Student: An arginine stands out from a helix of our target, an OsmC family protein from Rothia. How does the starting minibinder meet it?

Target: MSDNYSSDDYEVVADAKLPQGMVSVRATGDGDFGTLVQTKTHAWLMDEPESVEGGLGKGPNPLELMQASLASCTLMTMGMYARRKGVELGDTRASVTYKKLPALPREAKSHFTVVLEFDPQISPEYQVKLSEIARKCPVHKLLTGMVEVVVEEA

Starting binder: MSIEDMIDDLFIELGVVAMSLAGQPGKQEAAKQIFEILEKNIHIAAEAADETIEFADSSMDLLKNNKEKFSEEDYNMLMKKAEELKEEVEKNR

Predicted starting complex, target first:
Amino acid sequence: MSDNYSSDDYEVVADAKLPQGMVSVRATGDGDFGTLVQTKTHAWLMDEPESVEGGLGKGPNPLELMQASLASCTLMTMGMYARRKGVELGDTRASVTYKKLPALPREAKSHFTVVLEFDPQISPEYQVKLSEIARKCPVHKLLTGMVEVVVEEA
Amino acid sequence: MSIEDMIDDLFIELGVVAMSLAGQPGKQEAAKQIFEILEKNIHIAAEAADETIEFADSSMDLLKNNKEKFSEEDYNMLMKKAEELKEEVEKNR
Repeated sequence: MSDNYSSDDYEVVADAKLPQGMVSVRATGDGDFGTLVQTKTHAWLMDEPESVEGGLGKGPNPLELMQASLASCTLMTMGMYARRKGVELGDTRASVTYKKLPALPREAKSHFTVVLEFDPQISPEYQVKLSEIARKCPVHKLLTGMVEVVVEEA
Repeated sequence: MSIEDMIDDLFIELGVVAMSLAGQPGKQEAAKQIFEILEKNIHIAAEAADETIEFADSSMDLLKNNKEKFSEEDYNMLMKKAEELKEEVEKNR
């Protein structure tokens, strides 16, 4: 086998040469789906689970990363409101599940469900306000708005 | 909805715009959108006049301290918008 670009040829480190705002991804050679994600300041692995043929589970898969993006964006936006009001979020968490809903005729829709679990110290009134604020996060707006995806060759 | 809630919503919207454009090309676009939001909601911004003026002053300080990161045109435009915001808040407070 001549593909010597396997897992031992990379480090999980940021690429400071990347322009701000760019996310760059390359294969690691680990299994069929191992990838190294790099930004100017961060790096991490992505993969498929071992239940998928060729997956080694070395990182989240693409859908999990979308769910994580929505969940963290939700919690971060709630945090901005909480800090403004002097409310401690404590053990509050946001969890996201995804499913594709069948529809007739063949209009399956992707559903992301955001579940908020509030720290018991947070008053019911603030829980209502935090739930309203949660929908204002940029990723929520992105997922529910008009999106264009363009594929270009460099 | 109370005026306090409207003020809170306004400043959360500003933070959301800042967060959605942080680290992206065209960071001056976030600043433009922020001032546009404040201008469109001047009556709410004026209800929190001291906070809005503090925001404008802090924005001008940030611009001055980072002048080299903006084109001359964007710097001058954003400085002017911050000054105009302070004037408009005083007219509507």

Tutor: That is target R84, which forms salt bridges with binder D8 and E51 and lies against F11. Along the binder's first helix, I12 nestles among target M80, Y81 and I133, while V16, M19 and S20 cover target P138. All structures and outcomes here are predictions, with no affinity measurements behind them.

Student: Binder F11 rests on target R84, and M19 on target P138. What about F11->E with M19->L?

Tutor: The score is essentially unchanged, so the start remains the current lead. E11 adds a salt bridge to target R84, and L19 moves onto target M80. Binder E51 loses its bridge to that arginine, so gains and losses may cancel.

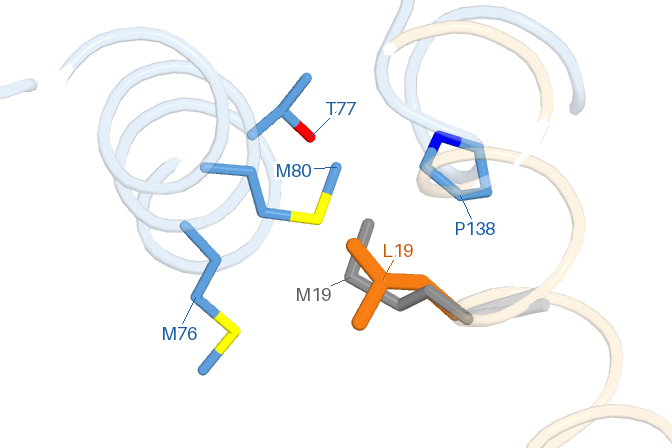
Binder M19->L beside target M76, T77, M80 and P138, with the old side chain gray, the new orange and target residues blue. Each close-up shows one of several predicted models, with close polar atoms joined by dashes; the text counts only contacts that most of the models share.

Student: Binder G23 makes a backbone hydrogen bond with target G21. How does G23->L fare?

Tutor: It is far superior by the score and becomes the current lead. L23 only grazes target Q20 and G21, which hardly explains the gain. The benefit may be indirect: binder E13 now pairs with target K136 and K141, and I7 meets target R84.

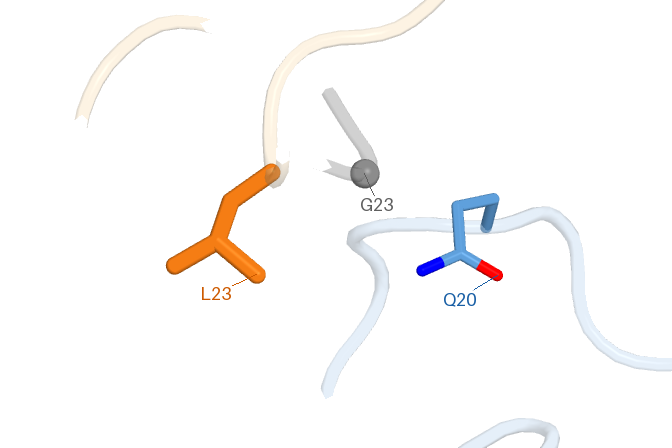
Binder G23->L beside target Q20.

Student: In the binder's second helix, Q28 leans on target Q20. And Q28->V?

Tutor: By the score, that variant is far inferior. V28 makes no lasting target contact, and the pose shifts. Perhaps glutamine's reach helps hold the binder in place.

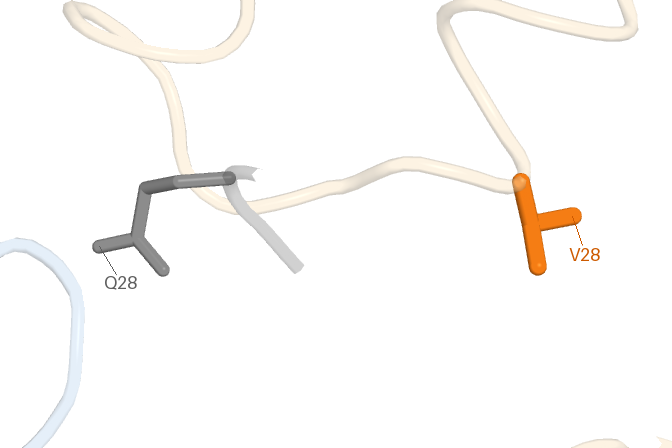
Binder Q28->V, with the old binder laid onto the new pose and no target residue near enough to draw.

Student: Binder V16 touches target K136 and P138, and loop residue I42 touches target R83 and R84. What do V16->Y and I42->Y do together?

Tutor: They are markedly inferior by the score. Y16 hydrogen-bonds to target C73 and T77, and Y42 keeps the backbone bond to target R84, but binder I7, D8 and I12 each lose packing. A bulky ring may displace the first helix, though this pair cannot assign blame.

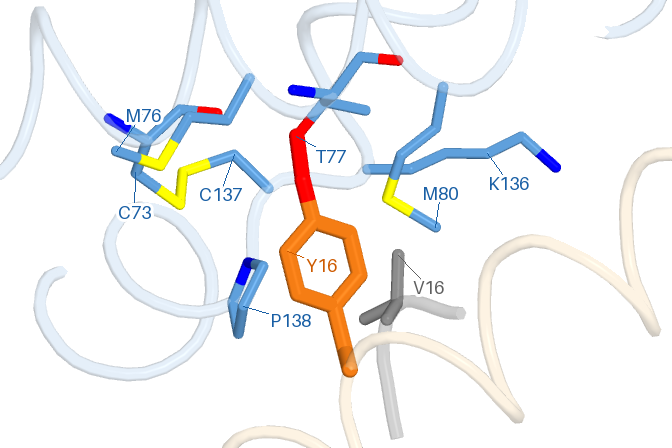
Binder V16->Y among target C73, T77, M80 and P138.

Student: Binder H43 hydrogen-bonds to the backbone of target R84. What about H43->D?

Tutor: It scores about level and is not kept. D43 merely brushes that arginine, suggesting the bond is dispensable.

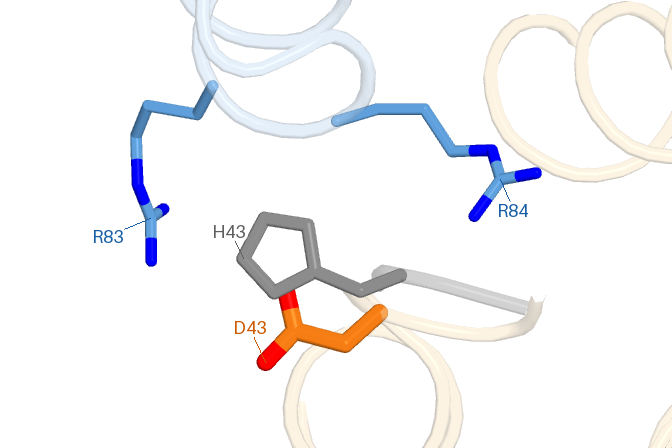
Binder H43->D near target R83 and R84.

Student: Binder D8 bridges to target R84 and K85 and touches Y81. What follows from D8->W?

Tutor: A far inferior variant by the score. W8 lies against target Y81 and I133, but both salt bridges disappear. That positive patch probably needs a carboxylate more than extra hydrophobic surface.

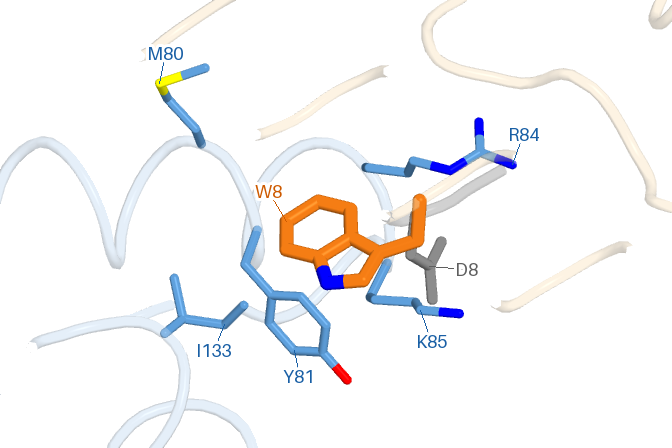
Binder D8->W among target Y81, R84, K85 and I133.

Student: Binder V16 sits against target K136 and P138, while L23 skims target Q20 and G21. Suppose we combine V16->S and L23->G?

Tutor: This is superior by the score, and both substitutions enter the current lead. S16 hydrogen-bonds to the backbone of target K136, while the restored G23 hardly meets target G21. Binder I12 also reaches target K136, and E4 pairs with target R84. A small hydroxyl plausibly satisfies the backbone without crowding it.

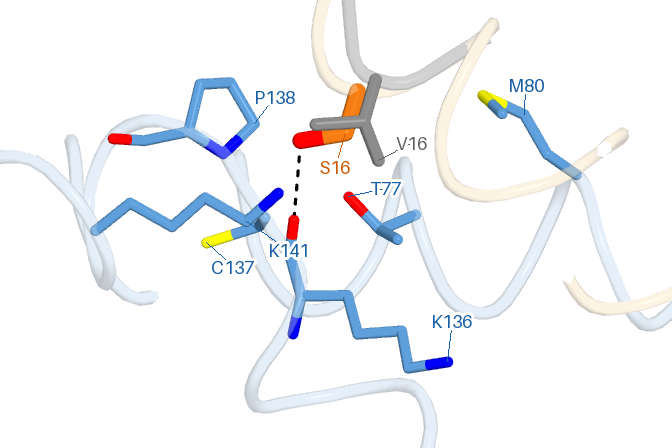
Binder V16->S near target K136, C137 and P138.

Student: Binder D8 still pairs with target R84 and K85, and I42 lies along target R83 and R84. How about D8->E with I42->A?

Tutor: The score places it far inferior to the current lead. E8 keeps the bridge to target K85 but not R84, and A42 retains only its backbone bond. Either loss could loosen the hold on the arginine.

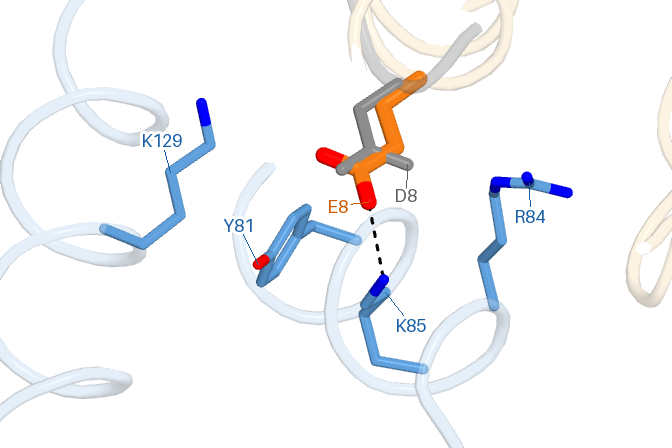
Binder D8->E near target Y81, R84 and K85.

Student: Binder S16 bonds to target K136's backbone. What does S16->M give?

Tutor: It is inferior by the score. M16 spreads over target T77, M80, K136, C137 and P138, but the hydrogen bond goes, as does binder E13's bridge to target K141. Broader packing apparently fails to repay those losses.

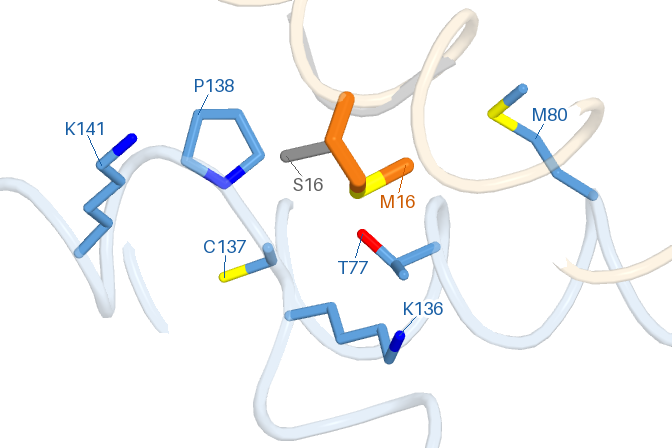
Binder S16->M among target T77, M80, K136 and P138.

Student: Binder I7 contacts target R84, and M19 spans target T77, M80 and P138. And I7->W with M19->V?

Tutor: Together they prove inferior by the score. W7 still meets the arginine, while V19 reaches only target P138. Valine may be too short, although tryptophan could also contribute.

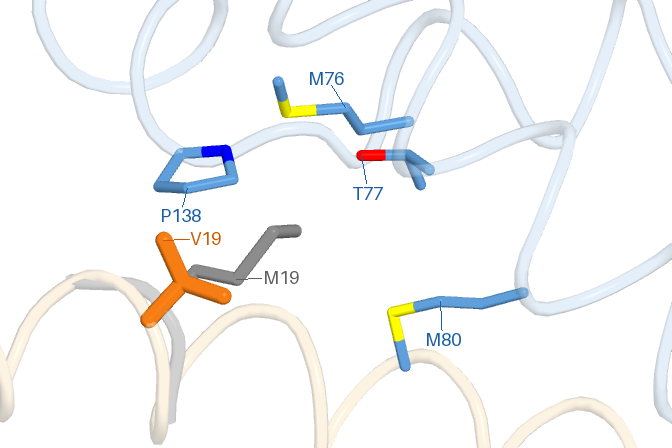
Binder M19->V near target T77, M80 and P138.

Student: Binder G15 scarcely reaches target M80, part of the patch under M19. What of G15->I with M19->Q?

Tutor: By the score, the pair is inferior. I15 settles on target M80 as binder I12 loses it, while Q19 hydrogen-bonds to target T77 and keeps P138. Crowding at 15 or polarity at 19 could be responsible.

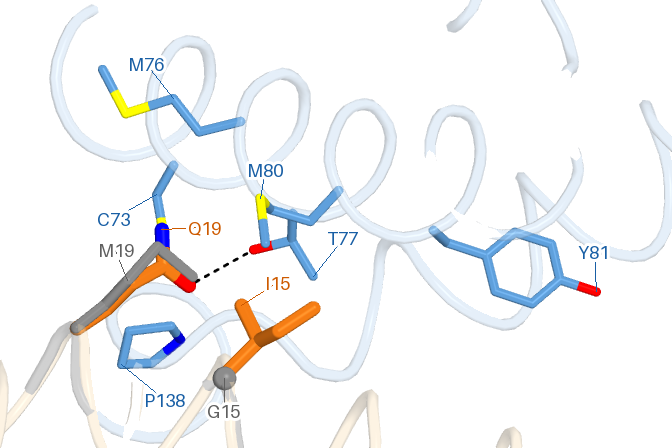
Binder G15->I and M19->Q near target T77, M80, Y81 and P138.

Student: Binder I42 rests against target R83 and R84. How does I42->Y do alone?

Tutor: It roughly ties by the score, so the current lead stands. Y42 keeps those contacts and adds target M80. This points to V16->Y as the likely problem in the double tyrosine variant, although the backgrounds differ.

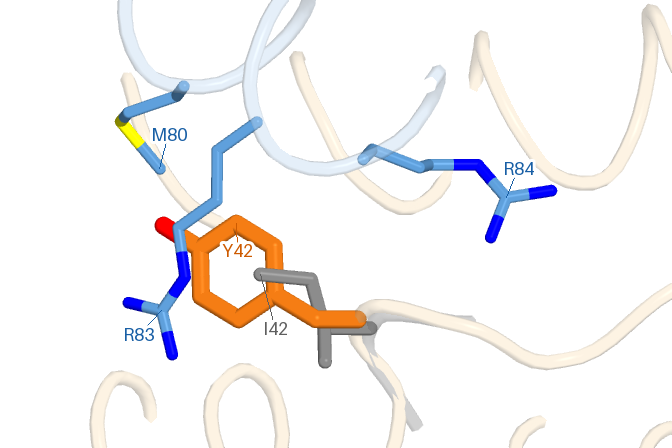
Binder I42->Y beside target M80, R83 and R84.

Student: Binder F11 covers target M80 and R84, while binder M77, in the fourth helix, has no stable target contact. What about F11->D with M77->Q?

Tutor: That combination is inferior by the score. Q77 stays uninvolved, and D11 touches target R84 but loses M80. Unlike the earlier glutamate, aspartate makes no salt bridge, perhaps leaving the lost ring uncompensated.

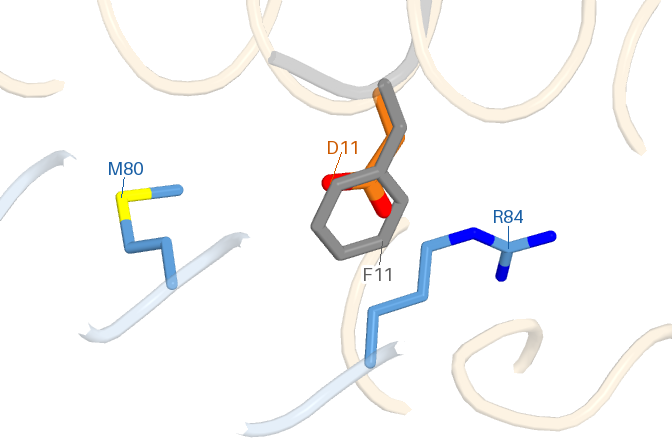
Binder F11->D beside target M80 and R84.

Student: With binder S16 bonded to target K136 and G23 just grazing target G21, what happens with S16->F and G23->N?

Tutor: The result is inferior by a wide margin in the score. F16 presses on target T77, M80 and P138 without the hydrogen bond, and binder I12 and E13 lose target K136. N23 only skims target Q20 and G21, so bulk at 16 seems the likelier cause.

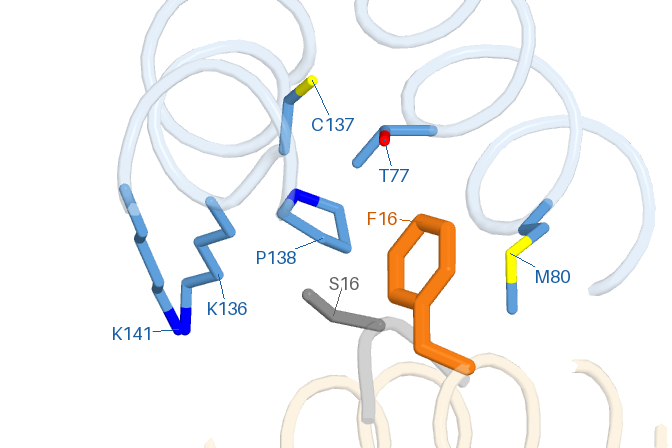
Binder S16->F among target T77, M80, K136 and P138.

Student: And M77->Q alone, where the binder has no regular target partner?

Tutor: The score hardly moves, and the substitution is not kept. Q77 finds no partner either, which implicates F11->D in the earlier pair.

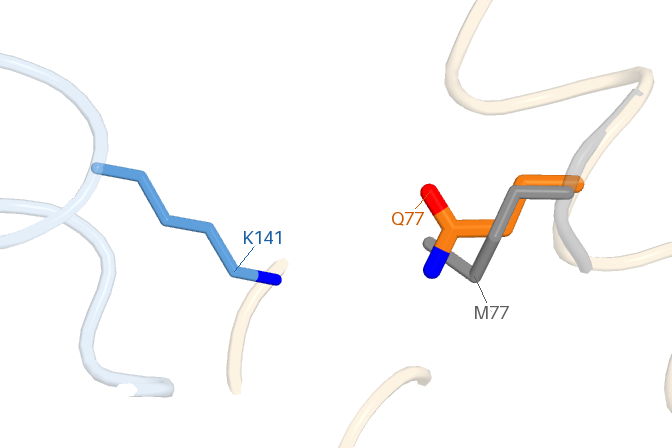
Binder M77->Q with target K141.

Student: Binder I7 lies on target R84, and E13 bridges target K136 and K141. What do I7->D and E13->D bring?

Tutor: A variant inferior by the score. D7 pairs with target R84, but binder E4's bridge and I42's backbone bond to it vanish. D13 holds only target K136. Competition around the arginine or the shorter acid's reach might explain it.

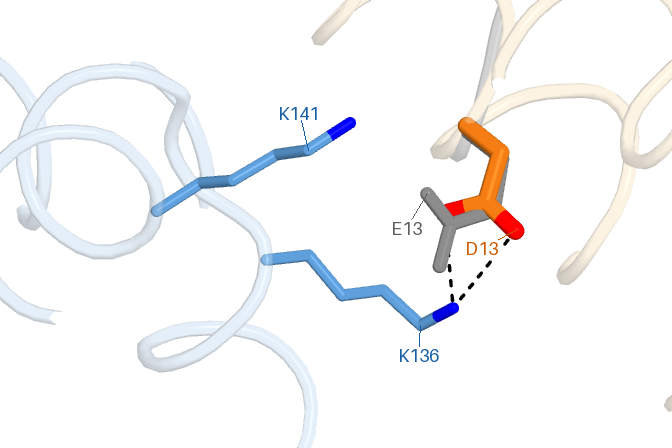
Binder E13->D beside target K136 and K141.

Student: Which design is best overall?

Tutor: The one from V16->S with L23->G: MSIEDMIDDLFIELGSVAMSLAGQPGKQEAAKQIFEILEKNIHIAAEAADETIEFADSSMDLLKNNKEKFSEEDYNMLMKKAEELKEEVEKNR

It is far superior to the start by the score, with a confidently predicted interface. Because position 23 is glycine again, V16->S is the only net change and accounts for that gain.

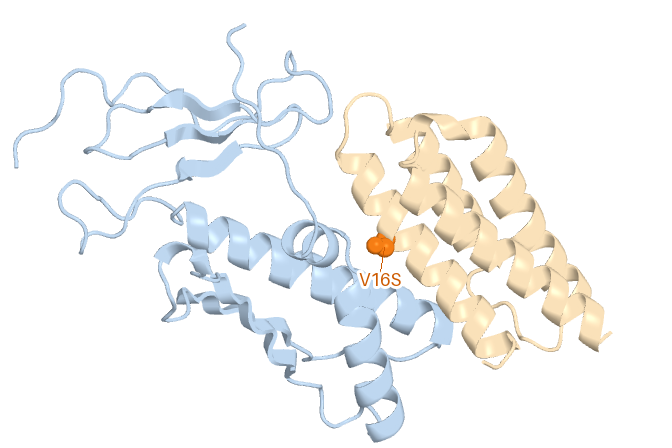
The final complex, target pale blue and binder pale orange, with the V16->S side chain as orange spheres.

Student: So what does this target want?

Tutor: The predictions favor a helix with a hydrophobic center and acidic flanks. Binder F11, I12 and M19 cover the target patch around M80, Y81, I133 and P138. Binder E4 and especially D8 pair with target R84 and K85, while D9 and E13 serve target K136, with E13 also reaching K141. Binder I7 and the loop from I42 to I44 enclose target R84, and Q28 meets target Q20.

At binder position 16, the predictions favor a small serine bonded to the target backbone. They disfavor bulky residues there, tryptophan at 8 and valine at 28. Less certainly, since the evidence comes from paired substitutions, they discourage aspartate at 11 or 13 and valine or glutamine at 19.